Designing a minibinder against a pilus chaperone

Our target is a fimbria/pilus periplasmic chaperone from Enterobacteriaceae.

Target sequence: IVQTWFDNGDLHIGPENASGVPFISTPPVFRIQPKSGQIVRVVYSQRKALPHDRESVFWFNALQVPPANIGGRQQNKVLVMLRTRIKLFYRPEGIGSPGNLAKKLHITVVRNARKGAGIVISNPQPWYASLSNLSVKVNGTSRELNVDMVPPFSSRTFWIPGNVSANSLNGTVTVTVVNDQGARISERYHVAEG

Starting minibinder: MPTIKPKPDQLVADNLDEAVKLFEKLGYKVKSVEEKEENGEKYYLIELEKEGLPPVKVKLPLNPTKPTTITLPEKHEKPLIINKEAEIKI

The predicted pose of the binder on its target:
């Protein structure tokens, strides 16, 4: 049996507490046969209004649940269920489709006494910029940073690990985003401290 | 009408060998498997890697009373785009 539900980024949201997320799957629960597939229809329920000028992000979840009493057996085993999550973008009519998201980002450098040097990525677009990679080459040293999406009309700072020296930060930043087709598109930027 | 297929059809494992096979079907390489014990409870600590993703550590209790649900990061993921409705194949 497969259960489906939606979450808003909080992994603690399961099928029993997902009612606040305004999407419906049909069928929400189903049996899947070997080598078979199930088409699941996803519908925006409109139960909660979402912004009309930008994308909103949610996740569709699917979990295969084994038969009852599996956990009650006395066996020398592990028991694993894989929760599959797929990103769901609500894209209101009128904001169009993104082009080269990476090309329209604004990238600057910041310093913080506690956290060191960081890269600020500003996204002036109405779509999420789903970053898959951020590579920084500074003074001959190359670092790849852990990244996350940059929401529409917002900015996010990605801190460079380690203690970057007192010298001015001057270098190359390569940003990779995932587009609607799942393809990775990269753009290179030059950054310098003022 | 985009149709997006989810991850592979095997979503459950009930022993260590099947769990490793599940991770490998998802494109992960198993770097290590360690059996550990904390507070009298035994578990496997499994280190996974996949090209282009940060390393992941998974803790699987031994002989659990409930299934362990795991969620692994995805690198190649076509998102579902929706205005009113969309479809996905599982």
């Amino acid at each position: 049996i497969v259960q489906t539900w939606f979450d808003n980024g909080d992994l603690h949201i399961g099928p029993e507490n997902a009612s606040g997320v305004p999407f419906i799957s049909t069928p929400p629960v189903f049996r899947i046969q070997p080598k078979s597939g199930q088409i699941v229809r996803v519908v925006y329920s409109q139960r909660k209004a979402l912004p009309h000028d930008r994308e909103s992000v949610f996740w569709f979840n699917a979990l295969q649940v084994p038969p009852a009493n599996i956990g009650g057996r006395q066996q020398n085993k592990v028991l694993v269920m894989l929760r599959t999550r797929i990103k769901l973008f609500y894209r209101p009519e009128g904001i169009g489709s993104p082009g080269n998201l990476a090309k329209k980002l604004h990238i600057t450098v910041v310093r913080n006494a506690r956290k060191g040097a960081g890269i600020v990525i500003s996204n002036p677009q109405p779509w999420y910029a789903s970053l898959s990679n951020l590579s920084v080459k500074v003074n001959g040293t190359s670092r790849e940073l852990n990244v996350d999406m940059v929401p529409p009309f917002s900015s996010r700072t990605f801190w460079i690990p380690g203690n970057v020296s007192a010298n001015s930060l001057n270098g190359t930043v390569t940003v990779t985003v995932v587009n609607d087709q799942g393809a990775r598109i990269s753009e290179r930027y030059h950054v310098a401290e003022g | 009408m985009p149709t997006i297929k989810p991850k592979p059809d095997q979503l459950v494992a009930d022993n260590l060998d099947e769990a490793v096979k599940l991770f490998e079907k998802l494109g992960y390489k198993v770097k290590s498997v360690e059996e550990k014990e904390e507070n009298g409870e035994k578990y496997y600590l499994i280190e996974l890697e996949k090209e282009g993703l940060p390393p992941v550590k998974v803790k699987l209790p031994l002989n659990p009373t409930k299934p362990t649900t795991i969620t692994l990061p995805e690198k190649h993921e076509k998102p579902l785009i929706i205005n009113k409705e969309a479809e996905i194949k599982i």

Every structure and every effect on binding described here comes from a computer prediction, and none has been measured.

We begin with the binder mutations Val12→Ala/Leu80→Tyr, which leave predicted affinity about the same. Ala12 only grazes target Gln64 and Pro66, where valine rested. On the binder's fifth strand, Tyr80 trades leucine's contacts with target Val42 and Leu88 for Ile86, keeping the backbone hydrogen bond to Phe89 but losing the one to Lys87. Another large side chain seems tolerable here, but we keep the starting design.

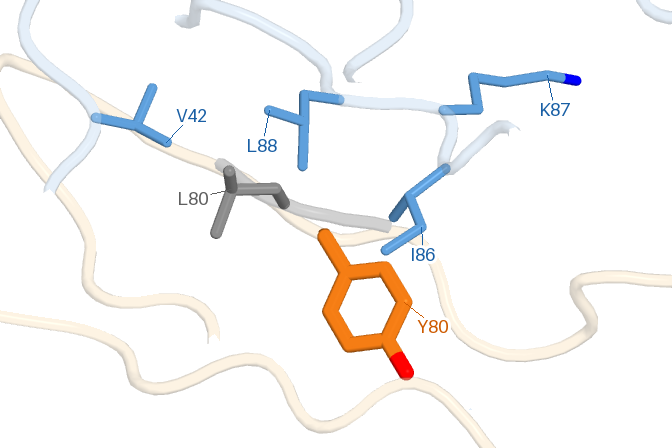
Leu80→Tyr beside target Val42, Ile86, Lys87 and Leu88, with the old side chain gray, the new one orange and target residues blue. In every panel, a dashed line is a polar contact in that particular model; the text goes by what most predictions agree on, which may be fewer bonds.

With Leu62→Phe/Asn63→Val/Leu72→Arg, the modelled interaction gets weaker. Binder Asn63 had hydrogen-bonded to the backbone of target Asn76 and Lys77. Valine's side chain cannot do that, and neither mutated loop residue keeps a lasting contact. Arg72 still lies against target Leu82, so the released loop is a plausible cause. We drop this variant.

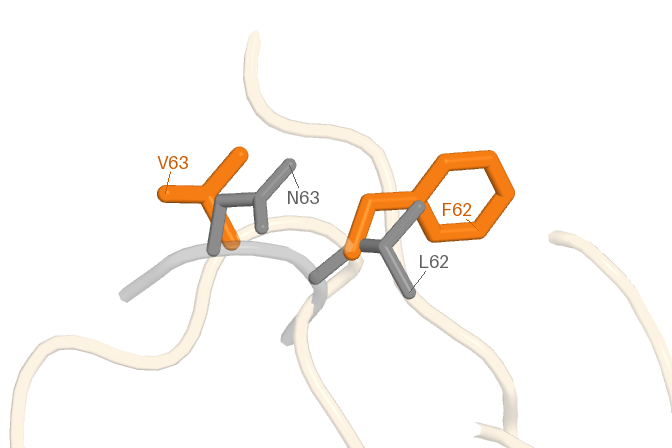
Asn63→Val and Leu62→Phe, with the old binder laid onto the new pose and no target residue near enough to draw.

Next comes Lys7→Phe/Pro64→Gln/Glu74→Val, which is expected to enhance affinity. Binder Lys7 had no stable partner, whereas Phe7 meets target Leu82 and hydrogen-bonds through its backbone to target Gln64. The binder's own Gln64 settles against target Asn76. Val74, on the fourth strand, also reaches target Leu82 and pairs with the backbone of Arg83 and Arg85, where glutamate had only skimmed Arg85. Covering a hydrophobic leucine may help, but the whole binder shifts and no single mutation can take the credit. This becomes the best design so far.

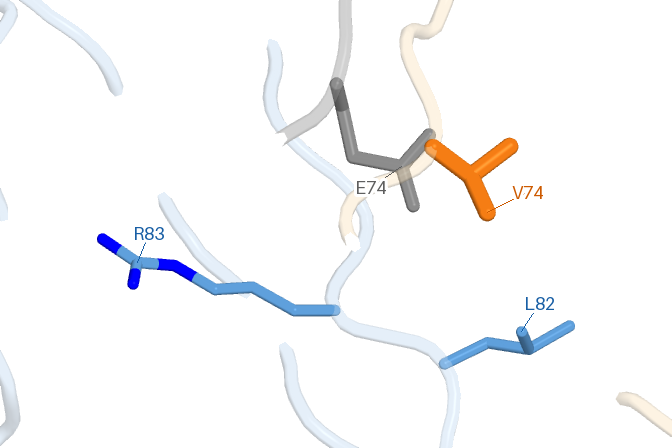
Glu74→Val near target Leu82 and Arg83, with the old binder laid onto the new pose.

On that background, Thr68→Met/Glu77→Gln/Asn83→Val is strongly disfavored by the calculation. Binder residue 68 changes backbone partners from target Lys77 and Leu79 to Leu79 and Met81, suggesting that the paired strands slip. Gln77 gives up glutamate's salt bridge to target Arg184, and Val83 sets a nonpolar group against target Glu93. Any of these could contribute, and none is kept.

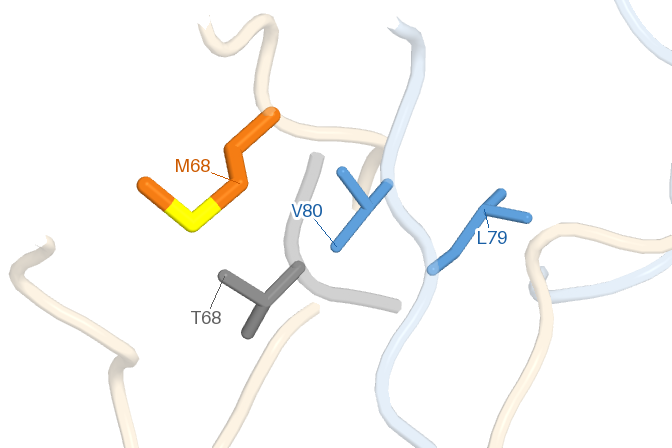
Thr68→Met near target Leu79 and Val80, with the old binder superimposed on the new pose.

Val12→Ile/Lys78→Gln makes no appreciable difference to the score. Ile12 retains valine's contact with target Lys77 but not Leu79, and Gln78 lies against target Gln181 and Gly182 just as lysine did. The positive charge at binder position 78 appears dispensable. The best design so far stands.

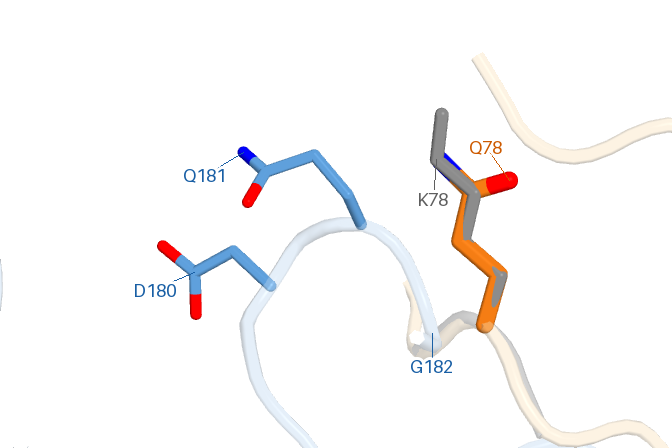
Lys78→Gln alongside target Asp180, Gln181 and Gly182.

The pairing Val12→Ile/Lys89→Glu is neutral for predicted binding. This time Ile12 keeps target Leu79 and loses Lys77. On the sixth strand, Glu89 forfeits lysine's hydrogen bond to the backbone of target Ser36, but stays against Ile39 and adds Gly37. Even a charge reversal seems acceptable there, though we carry neither mutation forward.

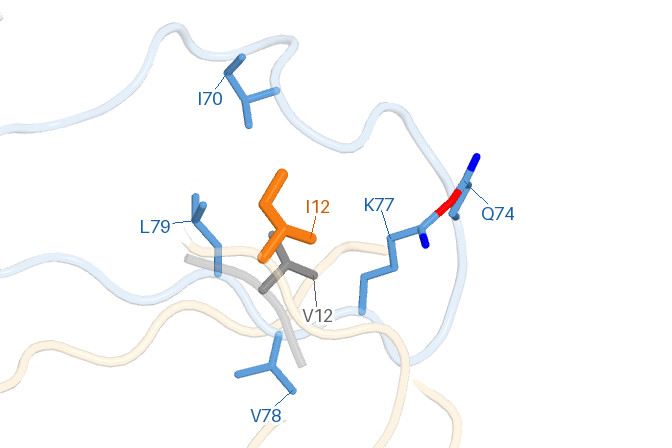
Val12→Ile among target Ile70, Gln74, Lys77, Val78 and Leu79.

Now take Glu77→Phe/Ile81→Lys, which is predicted to diminish binding sharply. Phe77 touches target Ile86 and cannot form the salt bridge to Arg184. Binder Ile81 had nestled against target Phe89, Arg91 and Asp180. Lysine there gains salt bridges to target Glu55 and Asp180, but brings its positive charge close to Arg91, and the binder moves. New salt bridges evidently do not guarantee a better prediction, and we discard the pair.

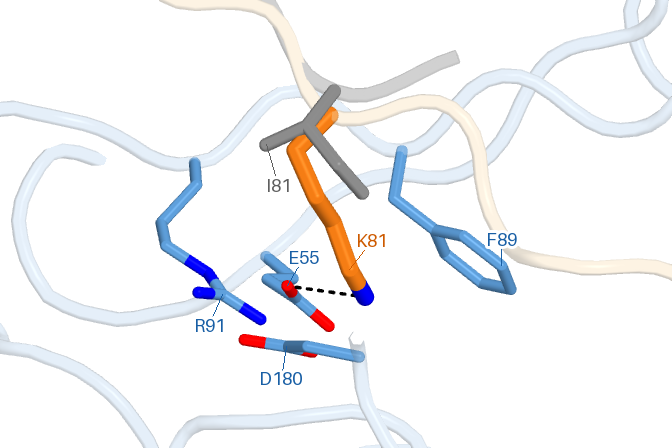
Ile81→Lys with target Glu55, Phe89, Arg91 and Asp180.

For Pro79→Ala/Ile82→Val/Glu85→Val, the modelled interaction holds steady. Ala79 keeps target Lys87 and Phe89 while losing Asp180. Val82 reaches less of the target than isoleucine did, yet preserves contact with Phe23 and Leu88 and the backbone bonds to Phe89 and Arg91. Val85 touches target Arg41 without the former salt bridge. Modest trimming seems tolerable while the strand stays paired, but we do not adopt it.

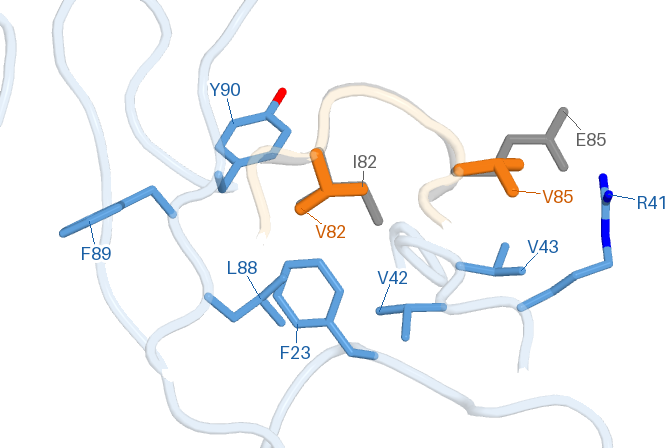
Ile82→Val and Glu85→Val amid target Phe23, Arg41, Val42, Val43, Leu88, Phe89 and Tyr90.

The variant Thr69→Ile/Lys78→Ile/Lys89→Val scores about level with the best design so far. Ile69 adds target Leu79 to threonine's contact with Met81. Meanwhile, Ile78 loses target Gly182, and Val89 exchanges target Ser36 and Ile39 for Gly37. Gains and losses may cancel, or each may matter little. Our design stays as it is.

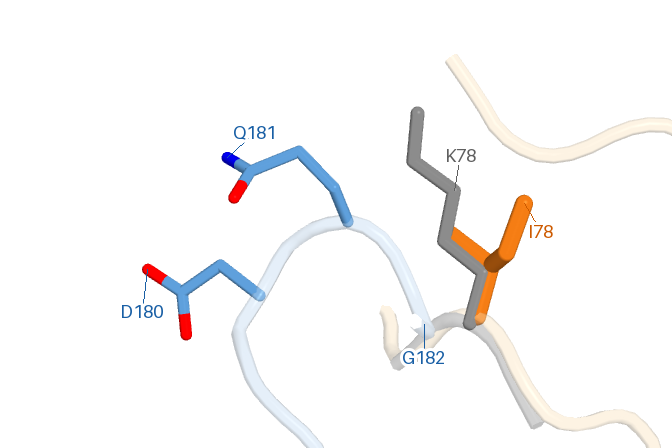
Lys78→Ile next to target Asp180, Gln181 and Gly182.

Leu11→Phe/Pro67→Val is expected to reduce affinity. Binder Leu11 sat against both Val80 and Leu82 of the target; phenylalanine keeps the backbone bond to Val80 but no longer fits snugly against it. In another loop, Val67 meets target Lys77 in place of proline's partners Gly71, Gln74 and Leu79. Either the bulkier ring or the loss of proline's rigidity could be responsible, and we set both mutations aside.

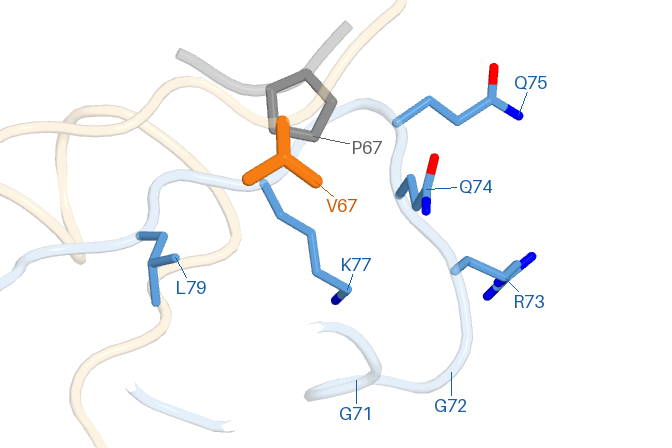
Pro67→Val beside the target stretch from Gly71 to Gln75, along with Lys77 and Leu79.

Leu53→Ala/Leu80→Ser/Ile88→Thr is far inferior by the score. Binder position 53 has no persistent target contact before or after. Ser80, however, loses target Val42 and Leu88 and the backbone bond to Lys87, while Thr88 keeps target Phe60 but loses side-chain contact with Val40 and Ile86. The binder also repositions. Small polar residues probably cover this hydrophobic surface poorly, and we reject the variant.

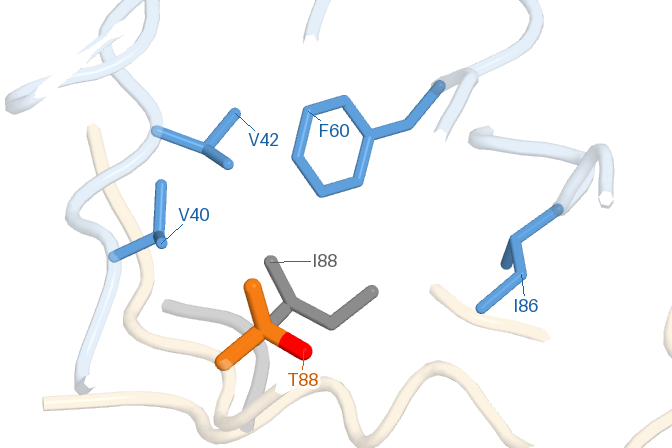
Ile88→Thr facing target Val40, Val42, Phe60 and Ile86.

The calculation disfavors the next combination, which we can spell out only by its effects on a shifted pose.

Asp9→Gln/Leu11→Ile/Val74→Glu is disfavored by the calculation. Gln9 makes only glancing contact where aspartate had no regular partner. As the binder shifts, Ile11 turns to target Gln64 and its backbone bond moves from Val80 to Leu82. Glu74 loses valine's contact with target Leu82 and its pairing with Arg83 and Arg85. A disturbed fit along this target strand is a likely cause, and we keep none of these mutations.

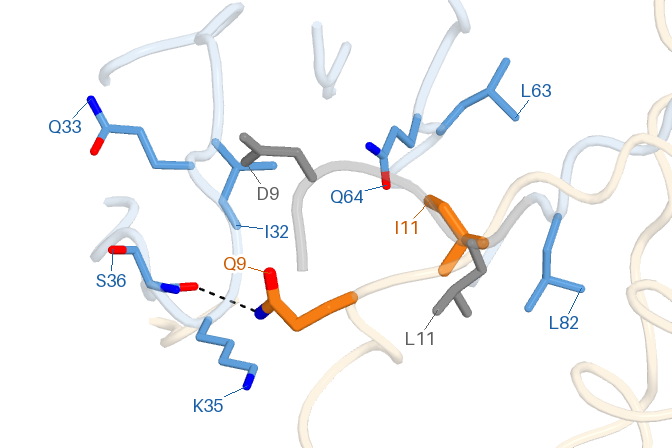
Leu11→Ile and Asp9→Gln near target Ile32, Lys35, Ser36, Gln64 and Leu82, with the old binder laid onto the new pose.

With Leu11→Gln/Lys66→Ser/Lys89→Leu, the modelled interaction weakens. Gln11 preserves the backbone bond to target Val80 but loses leucine's nonpolar contacts with Val80 and Leu82. Ser66 stays peripheral, and Leu89 moves to target Gly37 and Gln38. Since binder position 89 has accepted other changes, suspicion falls on the polar residue at 11. We leave this variant behind.

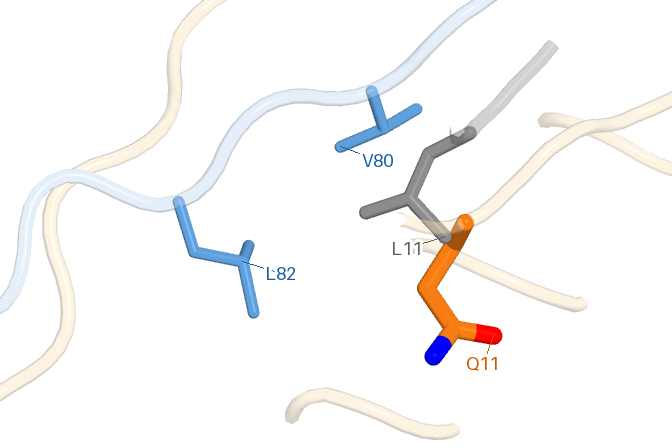
Leu11→Gln opposite target Val80 and Leu82.

Ile82→Lys/Ile90→Thr is expected to reduce affinity greatly. Binder Ile82 was surrounded by target Phe23, Val42, Val43, Tyr44, Leu88 and Tyr90. Lysine holds none of these contacts, nor the backbone bonds, presumably because burying a charge there is costly. At the binder's end, Thr90 keeps target Phe30 and bonds to Gln38, but loses Val2, Val40 and Phe60. The pose changes too, and both isoleucines stay in our design.

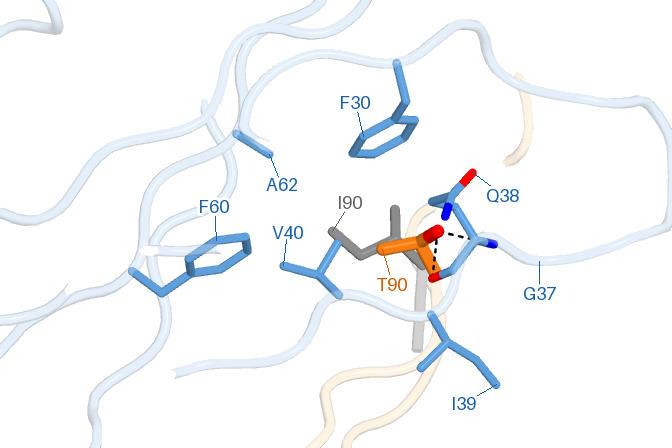
Ile90→Thr among target Phe30, Gln38, Val40 and Phe60.

Ile81→Tyr/Ile90→Pro is predicted to diminish binding substantially. Tyr81 retains isoleucine's neighbors and adds hydrogen bonds to target Arg91 and Asp180. Pro90, though, disengages from the target's hydrophobic pocket and from the backbone of Gln38, and the binder shifts. Proline lacks the amide hydrogen used in strand pairing, making it the likelier culprit, although tyrosine is not tested alone. Neither is retained.

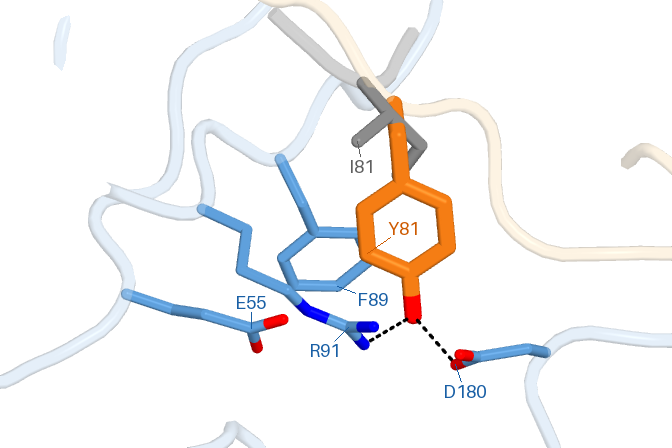
Ile81→Tyr with target Glu55, Phe89, Arg91 and Asp180.

Thr65→Leu/Thr69→Ile is predicted to boost binding. Binder residue 65 remains at the fringe, near target Gln75. Ile69 spans target Leu79 and Met81, where threonine reached only Met81, and binder Asn63 and Gln64 gain hydrogen bonds to target Asn76. A branched hydrophobic residue plausibly suits this strand, though the same mutation brought no net gain alongside changes at 78 and 89. This is now the best design so far.

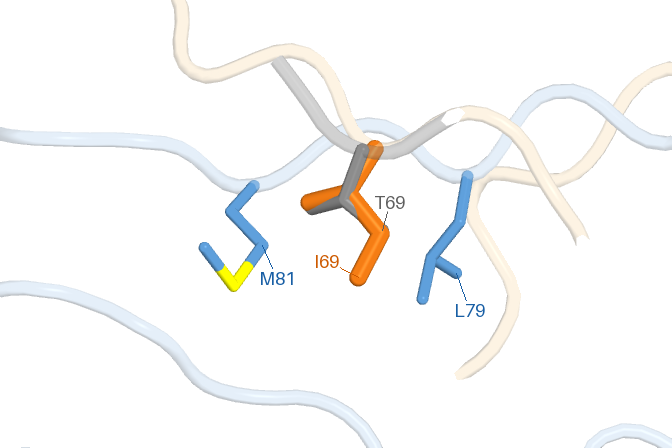
Thr69→Ile against target Leu79 and Met81.

From there, Leu65→Thr/Val74→Glu is superior by the score, and we keep it. Both mutations restore starting residues. Thr65 brushes target Gln74 and Gln75 as leucine did. Binder Glu74 maintains valine's contacts with target Leu82 and Thr84 and the backbone bond to Arg83, losing the one to Arg85. These contacts do not explain the gain. They do suggest that valine is unnecessary at 74, and that glutamate's earlier setback depended on the accompanying sequence.

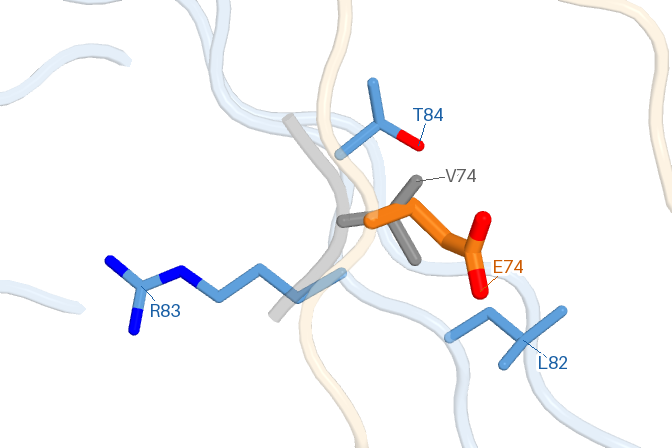
Val74→Glu beside target Leu82, Arg83 and Thr84.

That last variant is the best overall. It differs from the start by Lys7→Phe/Pro64→Gln/Thr69→Ile, is strongly favored over it by the calculation, and has a confidently predicted interface.

Final minibinder: MPTIKPFPDQLVADNLDEAVKLFEKLGYKVKSVEEKEENGEKYYLIELEKEGLPPVKVKLPLNQTKPTIITLPEKHEKPLIINKEAEIKI

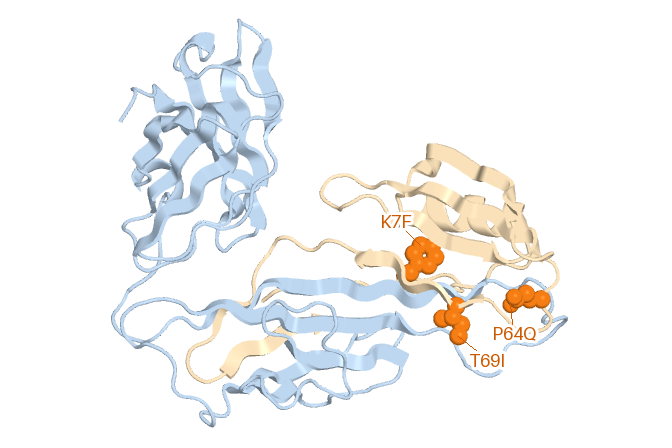
The final complex, with the target pale blue, the binder pale orange and side chains that differ from the start as orange spheres.

So what does this target want? The predictions favor a binder that pairs its strands with the target's backbone and covers the adjoining hydrophobic surfaces. Binder Leu80, Ile82, Ile88 and Ile90 cover the region around target Val40, Val42, Phe60 and Leu88. Tyrosine at 80 and valine at 82 appear tolerable, but variants bringing small polar residues, lysine or proline into this group fare much worse.

Along target residues 77 to 83, the predictions favor an aligned fourth strand with isoleucine at binder position 69, supported by phenylalanine at 7, leucine at 11, and asparagine and glutamine at 63 and 64. They also favor keeping binder Glu77 opposite target Arg184, and avoiding a positive charge at 81 beside target Arg91. Binder positions 12, 78, 85 and 89 look more permissive. Because the mutations come in groups, these preferences are inferences, but they point toward preserving backbone pairing and nonpolar fit before adding new polar contacts.